A minibinder against a Bacillales carrier domain

The surface covered by the binder was mostly one helix of the target, together with a neighbouring loop and the short helix after it. It offered small hydrophobic and hydroxyl-bearing side chains, an exposed methionine, and a cluster of acidic residues beside an arginine. The target was a carrier domain-containing protein from Bacillales, and the binder was a helical miniprotein of 94 residues that met it with its first two helices.

Target sequence: MSKQTPEAIQEWIIDQICELTDLEASEIHPEEPFASYGLDSMSTVTLVGDLEEWLGLRLAATLLWDYPTIDALSVYLAELSAD

Starting binder sequence: SKREKKNEKYLKRYLKELIEFIEEEMKEGDDEEARKYIKREVDFLIDALIQFFKENPEIQKILKFMKNNLKFDSLKDYKEVIKILKEILKEVEQ

The two are predicted to dock like this:
């Protein structure tokens, strides 16, 4: 199932960032830029690639430039998956 | 690993799509915003490839040369960027 709410996508992304970093979920704030979490280029590729697989979409790795916070990206991806 | 194979496939696709994008931008002329975009895309991709292929010295040599030497100031530079990206793609697909 690829259609998801912004809230579900947000929770999923937070969990992935916790996997990719040493941060706890309480340290992740959806309004903060992705750059603030210290994700390197390969972690970003991993995150976007995992999003592609989960949502059944085709996503550019640089999507985070256009939607630089968890909440902005989650809203966009929810709209994209509904189409 | 399964994740590593997925990431490798993703990076190869990214590399191919970026080459195509730069080729299309060359046809449309010299646009400063496109140059900034291409630079950020290439810088990001090079860093990801360096990390992913850290145990492949042939790819590392090409990537580090590119990181230290390529410019994105003109259409002439785009031709060189495309040439090196295609060389990387050839090495990755071996």
């Amino acid at each position: 199932m690829s259609k998801q709410t912004p809230e579900a996508i947000q929770e999923w992304i937070i969990d992935q960032i916790c996997e990719l970093t040493d941060l706890e979920a309480s340290e992740i704030h959806p309004e903060e830029p992705f750059a603030s979490y210290g994700l390197d280029s390969m972690s970003t590729v991993t995150l976007v690639g995992d999003l592609e697989e989960w949502l059944g979409l085709r996503l550019a790795a640089t999507l985070l430039w256009d939607y630089p916070t968890i909440d902005a990206l989650s809203v966009y991806l929810a709209e994209l998956s509904a189409d | 690993s399964k994740r590593e194979k997925k990431n490798e496939k993703y990076l190869k696709r990214y590399l191919k799509e970026l080459i195509e994008f730069i080729e299309e931008e060359m046809k449309e002329g010299d646009d400063e915003e496109a140059r900034k975009y291409i630079k950020r895309e290439v810088d990001f991709l090079i860093d990801a490839l360096i990390q992913f292929f850290k145990e492949n010295p042939e790819i590392q040599k090409i990537l580090k040369f590119m990181k230290n030497n390529l410019k994105f100031d003109s259409l002439k530079d785009y031709k060189e960027v495309i040439k090196i990206l295609k060389e990387i793609l050839k090495e990755v697909e071996q």

All the structures and effects described here came from computer models, and none was checked by experiment. Each mutant was made from the best design so far, called the parent, and compared with it.

The first mutant, Asn7Ser + Arg13Phe + Ala48Glu, showed a large predicted loss of affinity. It could not be placed reliably on the target, so only the old contacts offered clues. The binder's Asn7 had hydrogen-bonded to target Thr46, its Arg13 had formed a salt bridge with target Glu52, and its Ala48 had rested against target Ser41. Phenylalanine could not keep that bridge, and glutamate may have crowded the serine, but the effects could not be separated.

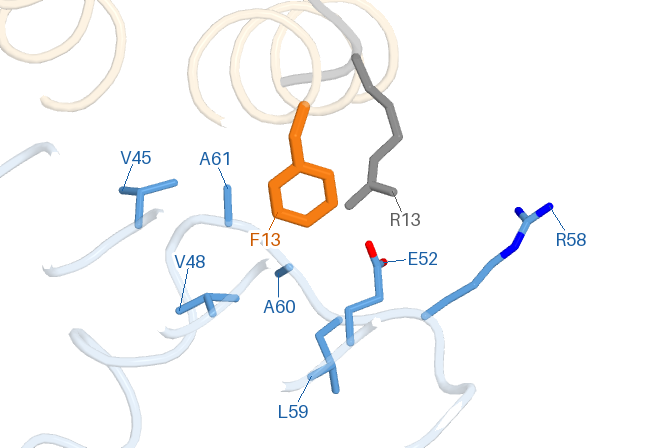
Arg13Phe near target Glu52, Arg58 and Leu59, with the old side chain in gray, the new one in orange and the target's residues in blue. The close-ups each come from a single predicted structure, whose polar contacts are dashed; the description keeps to bonds found in a majority of the models.

With Lys6Arg + Phe44Tyr, predicted binding was much weaker, again without a trustworthy complex. On the binder's first helix, Lys6 had paired with target Asp50, which arginine could in principle also do. On its second, Phe44 had nestled among target Ser41, Thr44, Val45, Ala61 and Trp65. An added hydroxyl might have fitted poorly there, although neither mutation was tested alone.

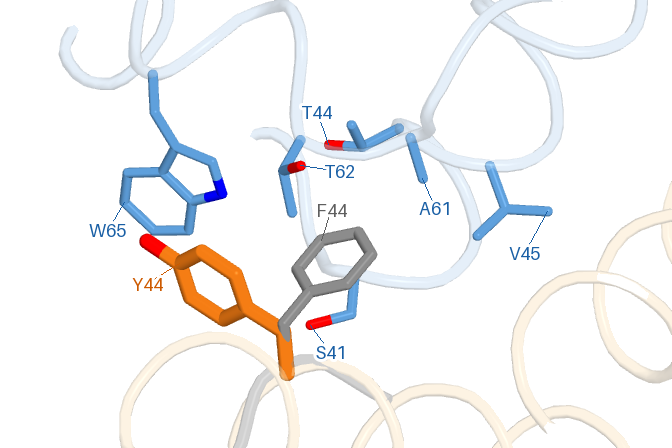
Phe44Tyr laid onto the parent's pose, among target Ser41, Thr44, Val45, Ala61 and Trp65.

Tyr14Asn + Pro57Lys underperformed the parent in silico. The binder's Tyr14 had lain against target Ala61, whereas the shorter asparagine only grazed Ala60 and Ala61. Position 57, in the binder's third helix, made no lasting contact with either side chain, so the missing ring was the likelier cause.

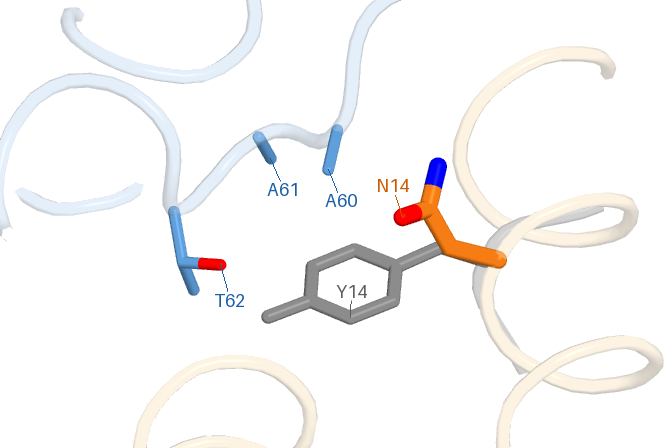
Tyr14Asn beside target Ala60, Ala61 and Thr62.

Predicted affinity decreased sharply with Arg13Glu + Gln51Met. At binder position 13, the salt bridge to target Glu52 gave way to a pair of nearby negative charges, and a hydrogen bond to the backbone of target Leu59 disappeared. The binder's Met51 still touched target Asp40 and Met42, but could not reproduce glutamine's hydrogen bond to the Met42 backbone. Either loss of polar pairing could have mattered.

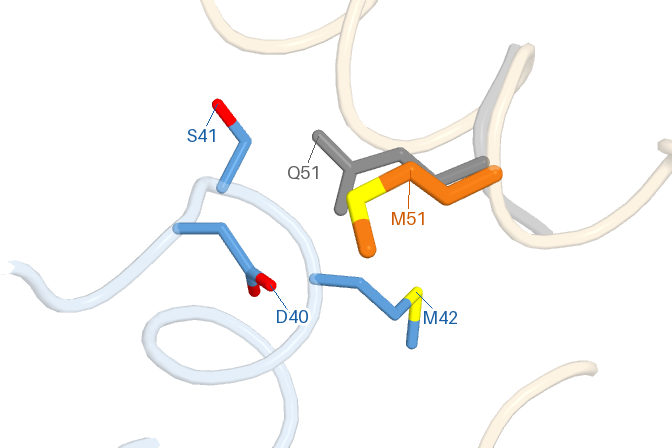
Gln51Met beside target Asp40, Ser41 and Met42.

Arg40Val + Asp47Gln + Phe52Ile brought a steep predicted loss and left the binding mode uncertain. In the parent, binder Arg40 and Asp47 had merely brushed target Trp65 and Ser41, respectively, while binder Phe52 had leaned on target Met42. Aromatic rings pair well with methionine, and the smaller, branched isoleucine may have covered it less well, though the other mutations could have contributed.

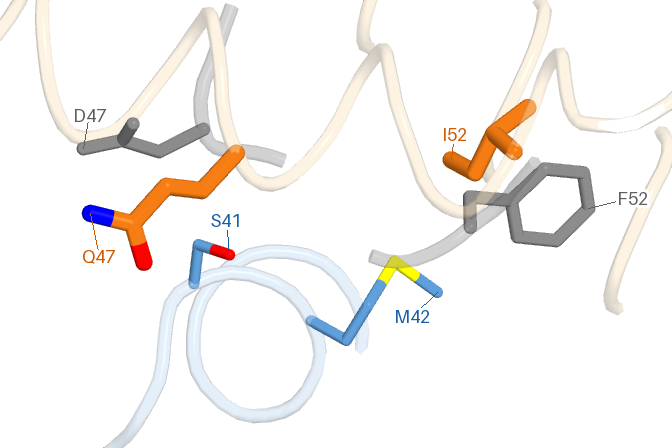
Phe52Ile and Asp47Gln near target Ser41 and Met42.

For Asn7Asp + Glu33Leu + Val42Gly, predicted affinity increased. Like the asparagine before it, binder Asp7 touched target Met42 and hydrogen-bonded to Thr46, and binder positions 33 and 42 stayed out of steady contact. The differences lay nearby. Binder Lys9 gained a salt bridge to target Glu53, and binder Tyr10 traded its hydrogen bonds with the backbone of target Leu59 and Ala61 for one with target Asp50. That rearrangement may have helped, but no single mutation could be credited. This mutant became the parent.

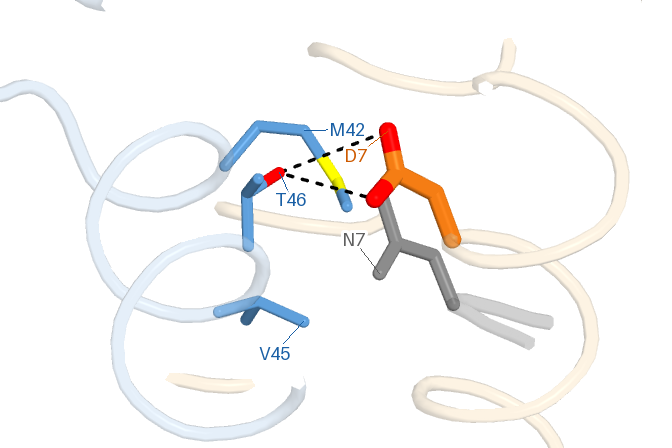
Asn7Asp beside target Met42, Val45 and Thr46.

Lys6Phe + Ala48Pro fell far below the new parent in silico and yielded no dependable model of the complex. Binder Lys6 had bridged target Asp50 and Glu53, which an uncharged ring could not do. Binder Ala48 had sat against target Ser41 and Met42, and a proline there probably disturbed the second helix.

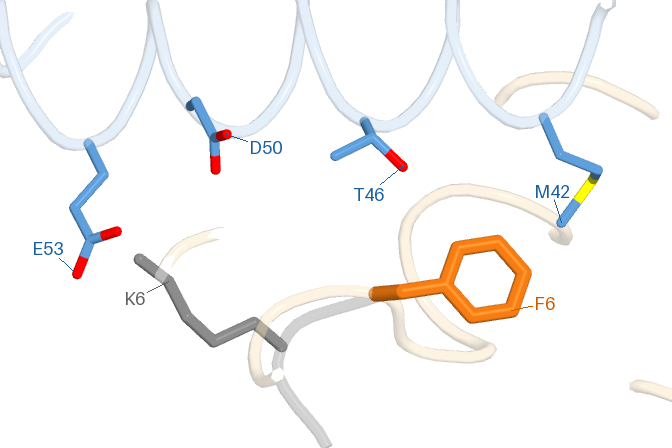
Lys6Phe near target Thr46, Asp50 and Glu53.

Glu41Thr + Ala48Gly also gave much weaker predicted binding, with no reliable placement. Binder Glu41 had hydrogen-bonded to both the side chain and the backbone of target Thr62, and threonine may have been too short to do so. Glycine at binder position 48 removed the methyl group facing target Ser41 and Met42, and may have loosened the helix as well.

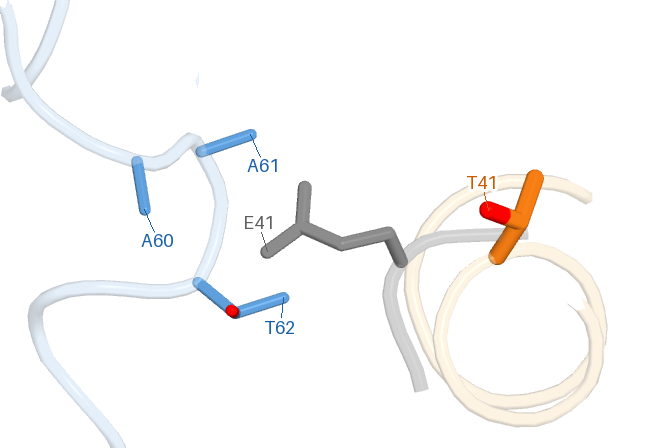
Glu41Thr laid onto the parent's pose, near target Ala60, Ala61 and Thr62.

A large predicted loss followed Asp7Arg + Tyr14Glu. Binder Arg7 kept the contacts with target Met42 and Thr46. Binder Tyr14, however, had covered target Val45 and Ala61 and hydrogen-bonded to Glu52, and glutamate held none of these, perhaps in part because Glu52 repelled it. The links from binder Lys9 to target Glu53 and from binder Tyr10 to target Asp50 also vanished. The contacts pointed more toward position 14 than position 7.

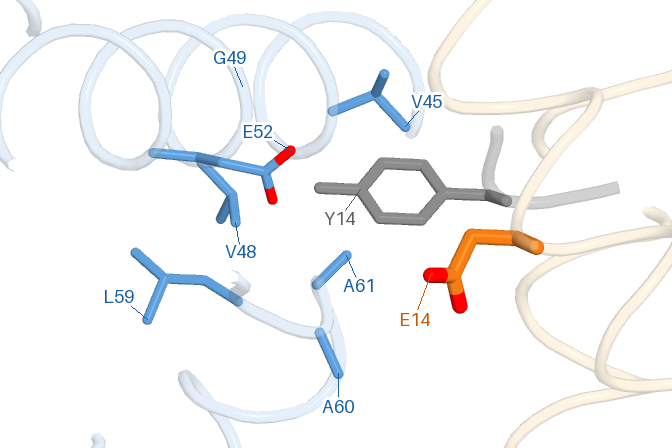
Tyr14Glu near target Val45, Glu52 and Ala61.

Asp7Tyr + Glu17Lys left predicted affinity essentially unchanged. Binder Tyr7 gave up the hydrogen bond to target Thr46 but lay against Met42 and Val45. At binder position 17, reversing the charge exchanged a salt bridge with target Arg58 for one with Glu52, and added a hydrogen bond to the backbone of target Leu59. With both charges on offer, this edge of the site apparently accepted either partner. The parent was kept.

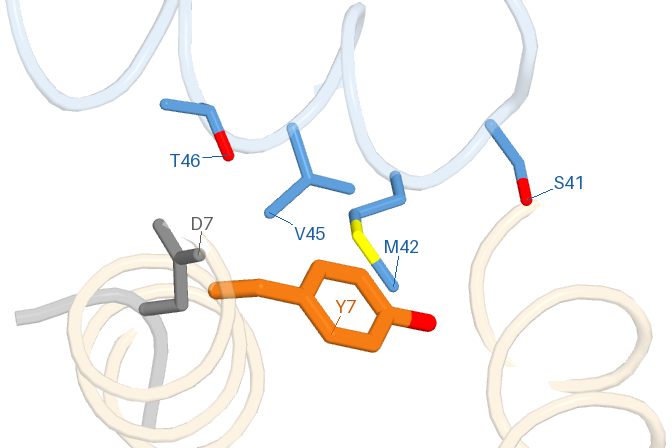
Asp7Tyr beside target Met42, Val45 and Thr46.

Next came Phe44His + Asp47Gln, for which predicted affinity decreased greatly. Binder His44 still reached target Ser41, Thr44 and Thr62, but lost phenylalanine's contacts with Val45, Ala61 and Trp65. Binder Leu11 also came away from target Val45. Since binder position 47 only skimmed target Ser41 before and after, the likelier explanation was that a smaller, more polar ring served this hydrophobic patch poorly.

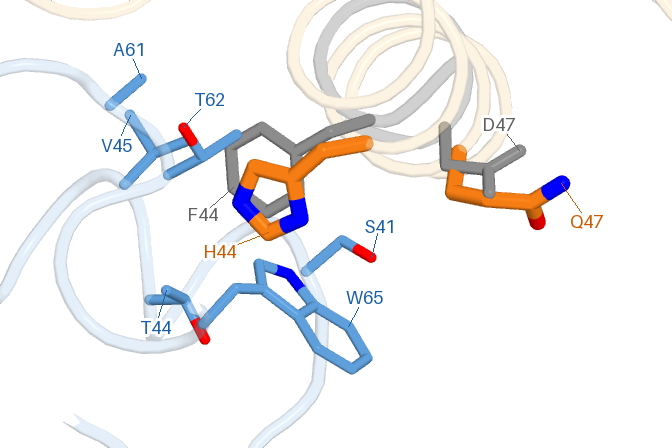
Phe44His and Asp47Gln near target Ser41, Thr44, Val45, Ala61 and Trp65.

Glu4Arg + Phe65Glu outperformed the parent in silico. Neither binder position, one in the first helix and one in the third, touched the target consistently before or after, and the only change noted at the interface was that binder Arg3 left target Thr46. The contacts therefore did not explain the gain. Both mutations were carried forward in the new parent.

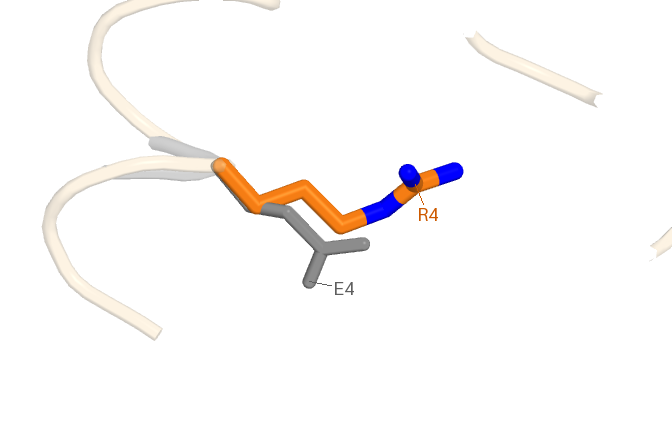
Glu4Arg, with no target residue close enough to be drawn.

Glu32Lys + Glu41Asp + Lys83Glu made no appreciable difference to predicted binding. The shorter Asp41 of the binder lost the hydrogen bond to target Thr62 and made only glancing contact with Thr62 and Trp65, while binder positions 32 and 83 remained off the interface. Salt bridges from binder Lys6 to target Asp50 and from binder Arg40 to target Asp66 were lost too, suggesting that these exposed pairings were not essential. The parent stayed.

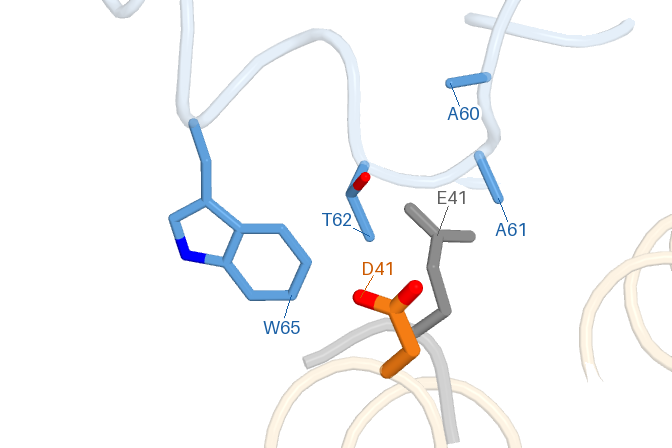
Glu41Asp near target Thr62 and Trp65.

Phe21Asn + Glu41Asp + Lys54Pro performed about as well as the parent in silico and was not adopted. Binder Asp41 rested against target Thr62 without hydrogen-bonding to it, and binder Arg40 lost its hold on the same threonine. Binder position 21 and the loop position 54 had no stable target contacts. Once more, the hydrogen bond from position 41 appeared dispensable.

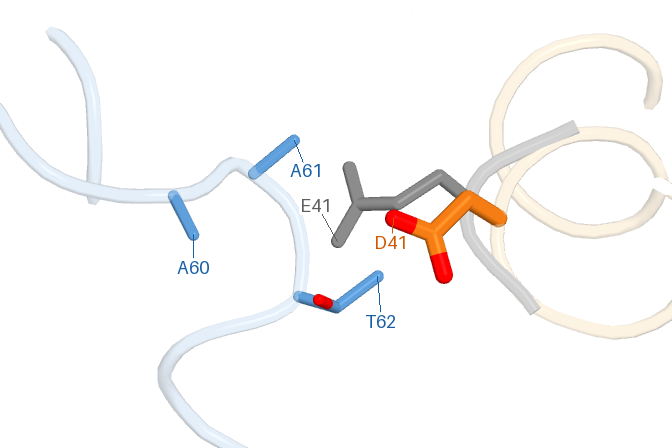
Glu41Asp beside target Ala60, Ala61 and Thr62.

With Arg3Leu + Ala48Tyr + Gln51Asn, predicted affinity dropped heavily and no convincing complex emerged. Leucine could not replace the salt bridge from binder Arg3 to target Asp50. Tyrosine was probably too bulky for the space that binder Ala48 occupied against target Ser41 and Met42, and asparagine may have fallen short of their backbone, to which binder Gln51 had hydrogen-bonded.

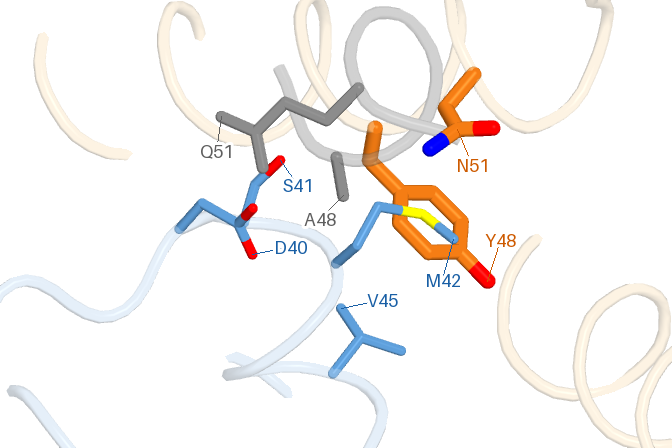
Ala48Tyr and Gln51Asn near target Asp40, Ser41 and Met42.

Tyr14Asn + Lys54Pro produced a large predicted loss. Binder Asn14 made a hydrogen bond to the backbone of target Ala61, but surrendered tyrosine's coverage of target Val45, Glu52 and Ala61 and its hydrogen bond to Glu52. Binder Lys9 and Tyr10 also lost their links to target Glu53 and Asp50, respectively. Lys54Pro lay away from the target and had already appeared in a neutral mutant, so removal of the tyrosine was the probable cause.

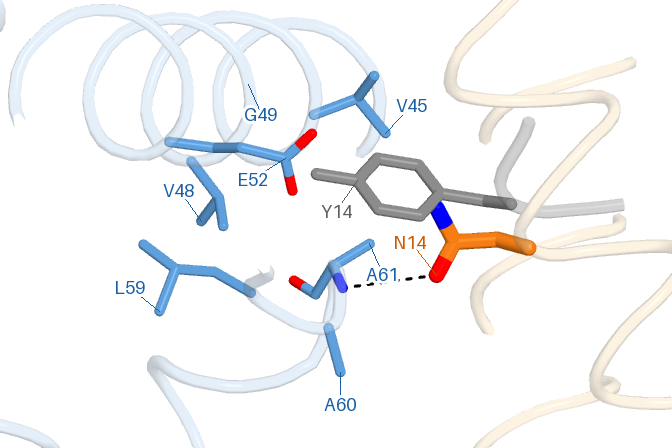
Tyr14Asn near target Val45, Glu52 and Ala61.

The best design overall thus carried Glu4Arg + Asn7Asp + Glu33Leu + Val42Gly + Phe65Glu. Its interface was modelled with confidence, and its predicted binding was stronger than that of the starting design, although only position 7 among the mutated sites steadily touched the target.

Final binder sequence: SKRRKKDEKYLKRYLKELIEFIEEEMKEGDDELARKYIKREGDFLIDALIQFFKENPEIQKILKEMKNNLKFDSLKDYKEVIKILKEILKEVEQ

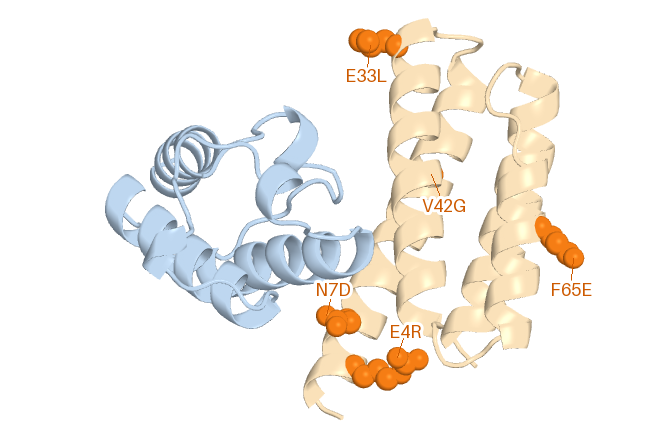
The whole final complex, with the target in pale blue, the binder in pale orange and the side chains that differ from the start as orange spheres.

What, then, did this target want? Because mutations always came in groups, each preference remained an inference. The predictions favored aromatic cover for target Val45 and Ala61, supplied by phenylalanine at binder position 44 and tyrosine at 14, with Tyr10 lying along the target's helix. Around target Ser41 and Met42, they favored alanine at binder position 48, a glutamine at 51 able to reach the backbone, and hydrophobic support from Leu11 and Phe52. Facing target Asp50, Glu52 and Glu53, they favored positive side chains at binder positions 3, 6, 9 and 13, though individual salt bridges could be spared.

There was more latitude at binder positions 7, 17 and 41, where tyrosine, lysine and aspartate, respectively, appeared without a net predicted cost. The predictions argued against short polar or acidic residues at position 14, more polar rings at 44, and a negative charge at 13 opposite target Glu52. They also argued against disturbing Ala48, since every mutant that replaced it, whether with glutamate, proline, glycine or tyrosine, lost a reliably modelled interface.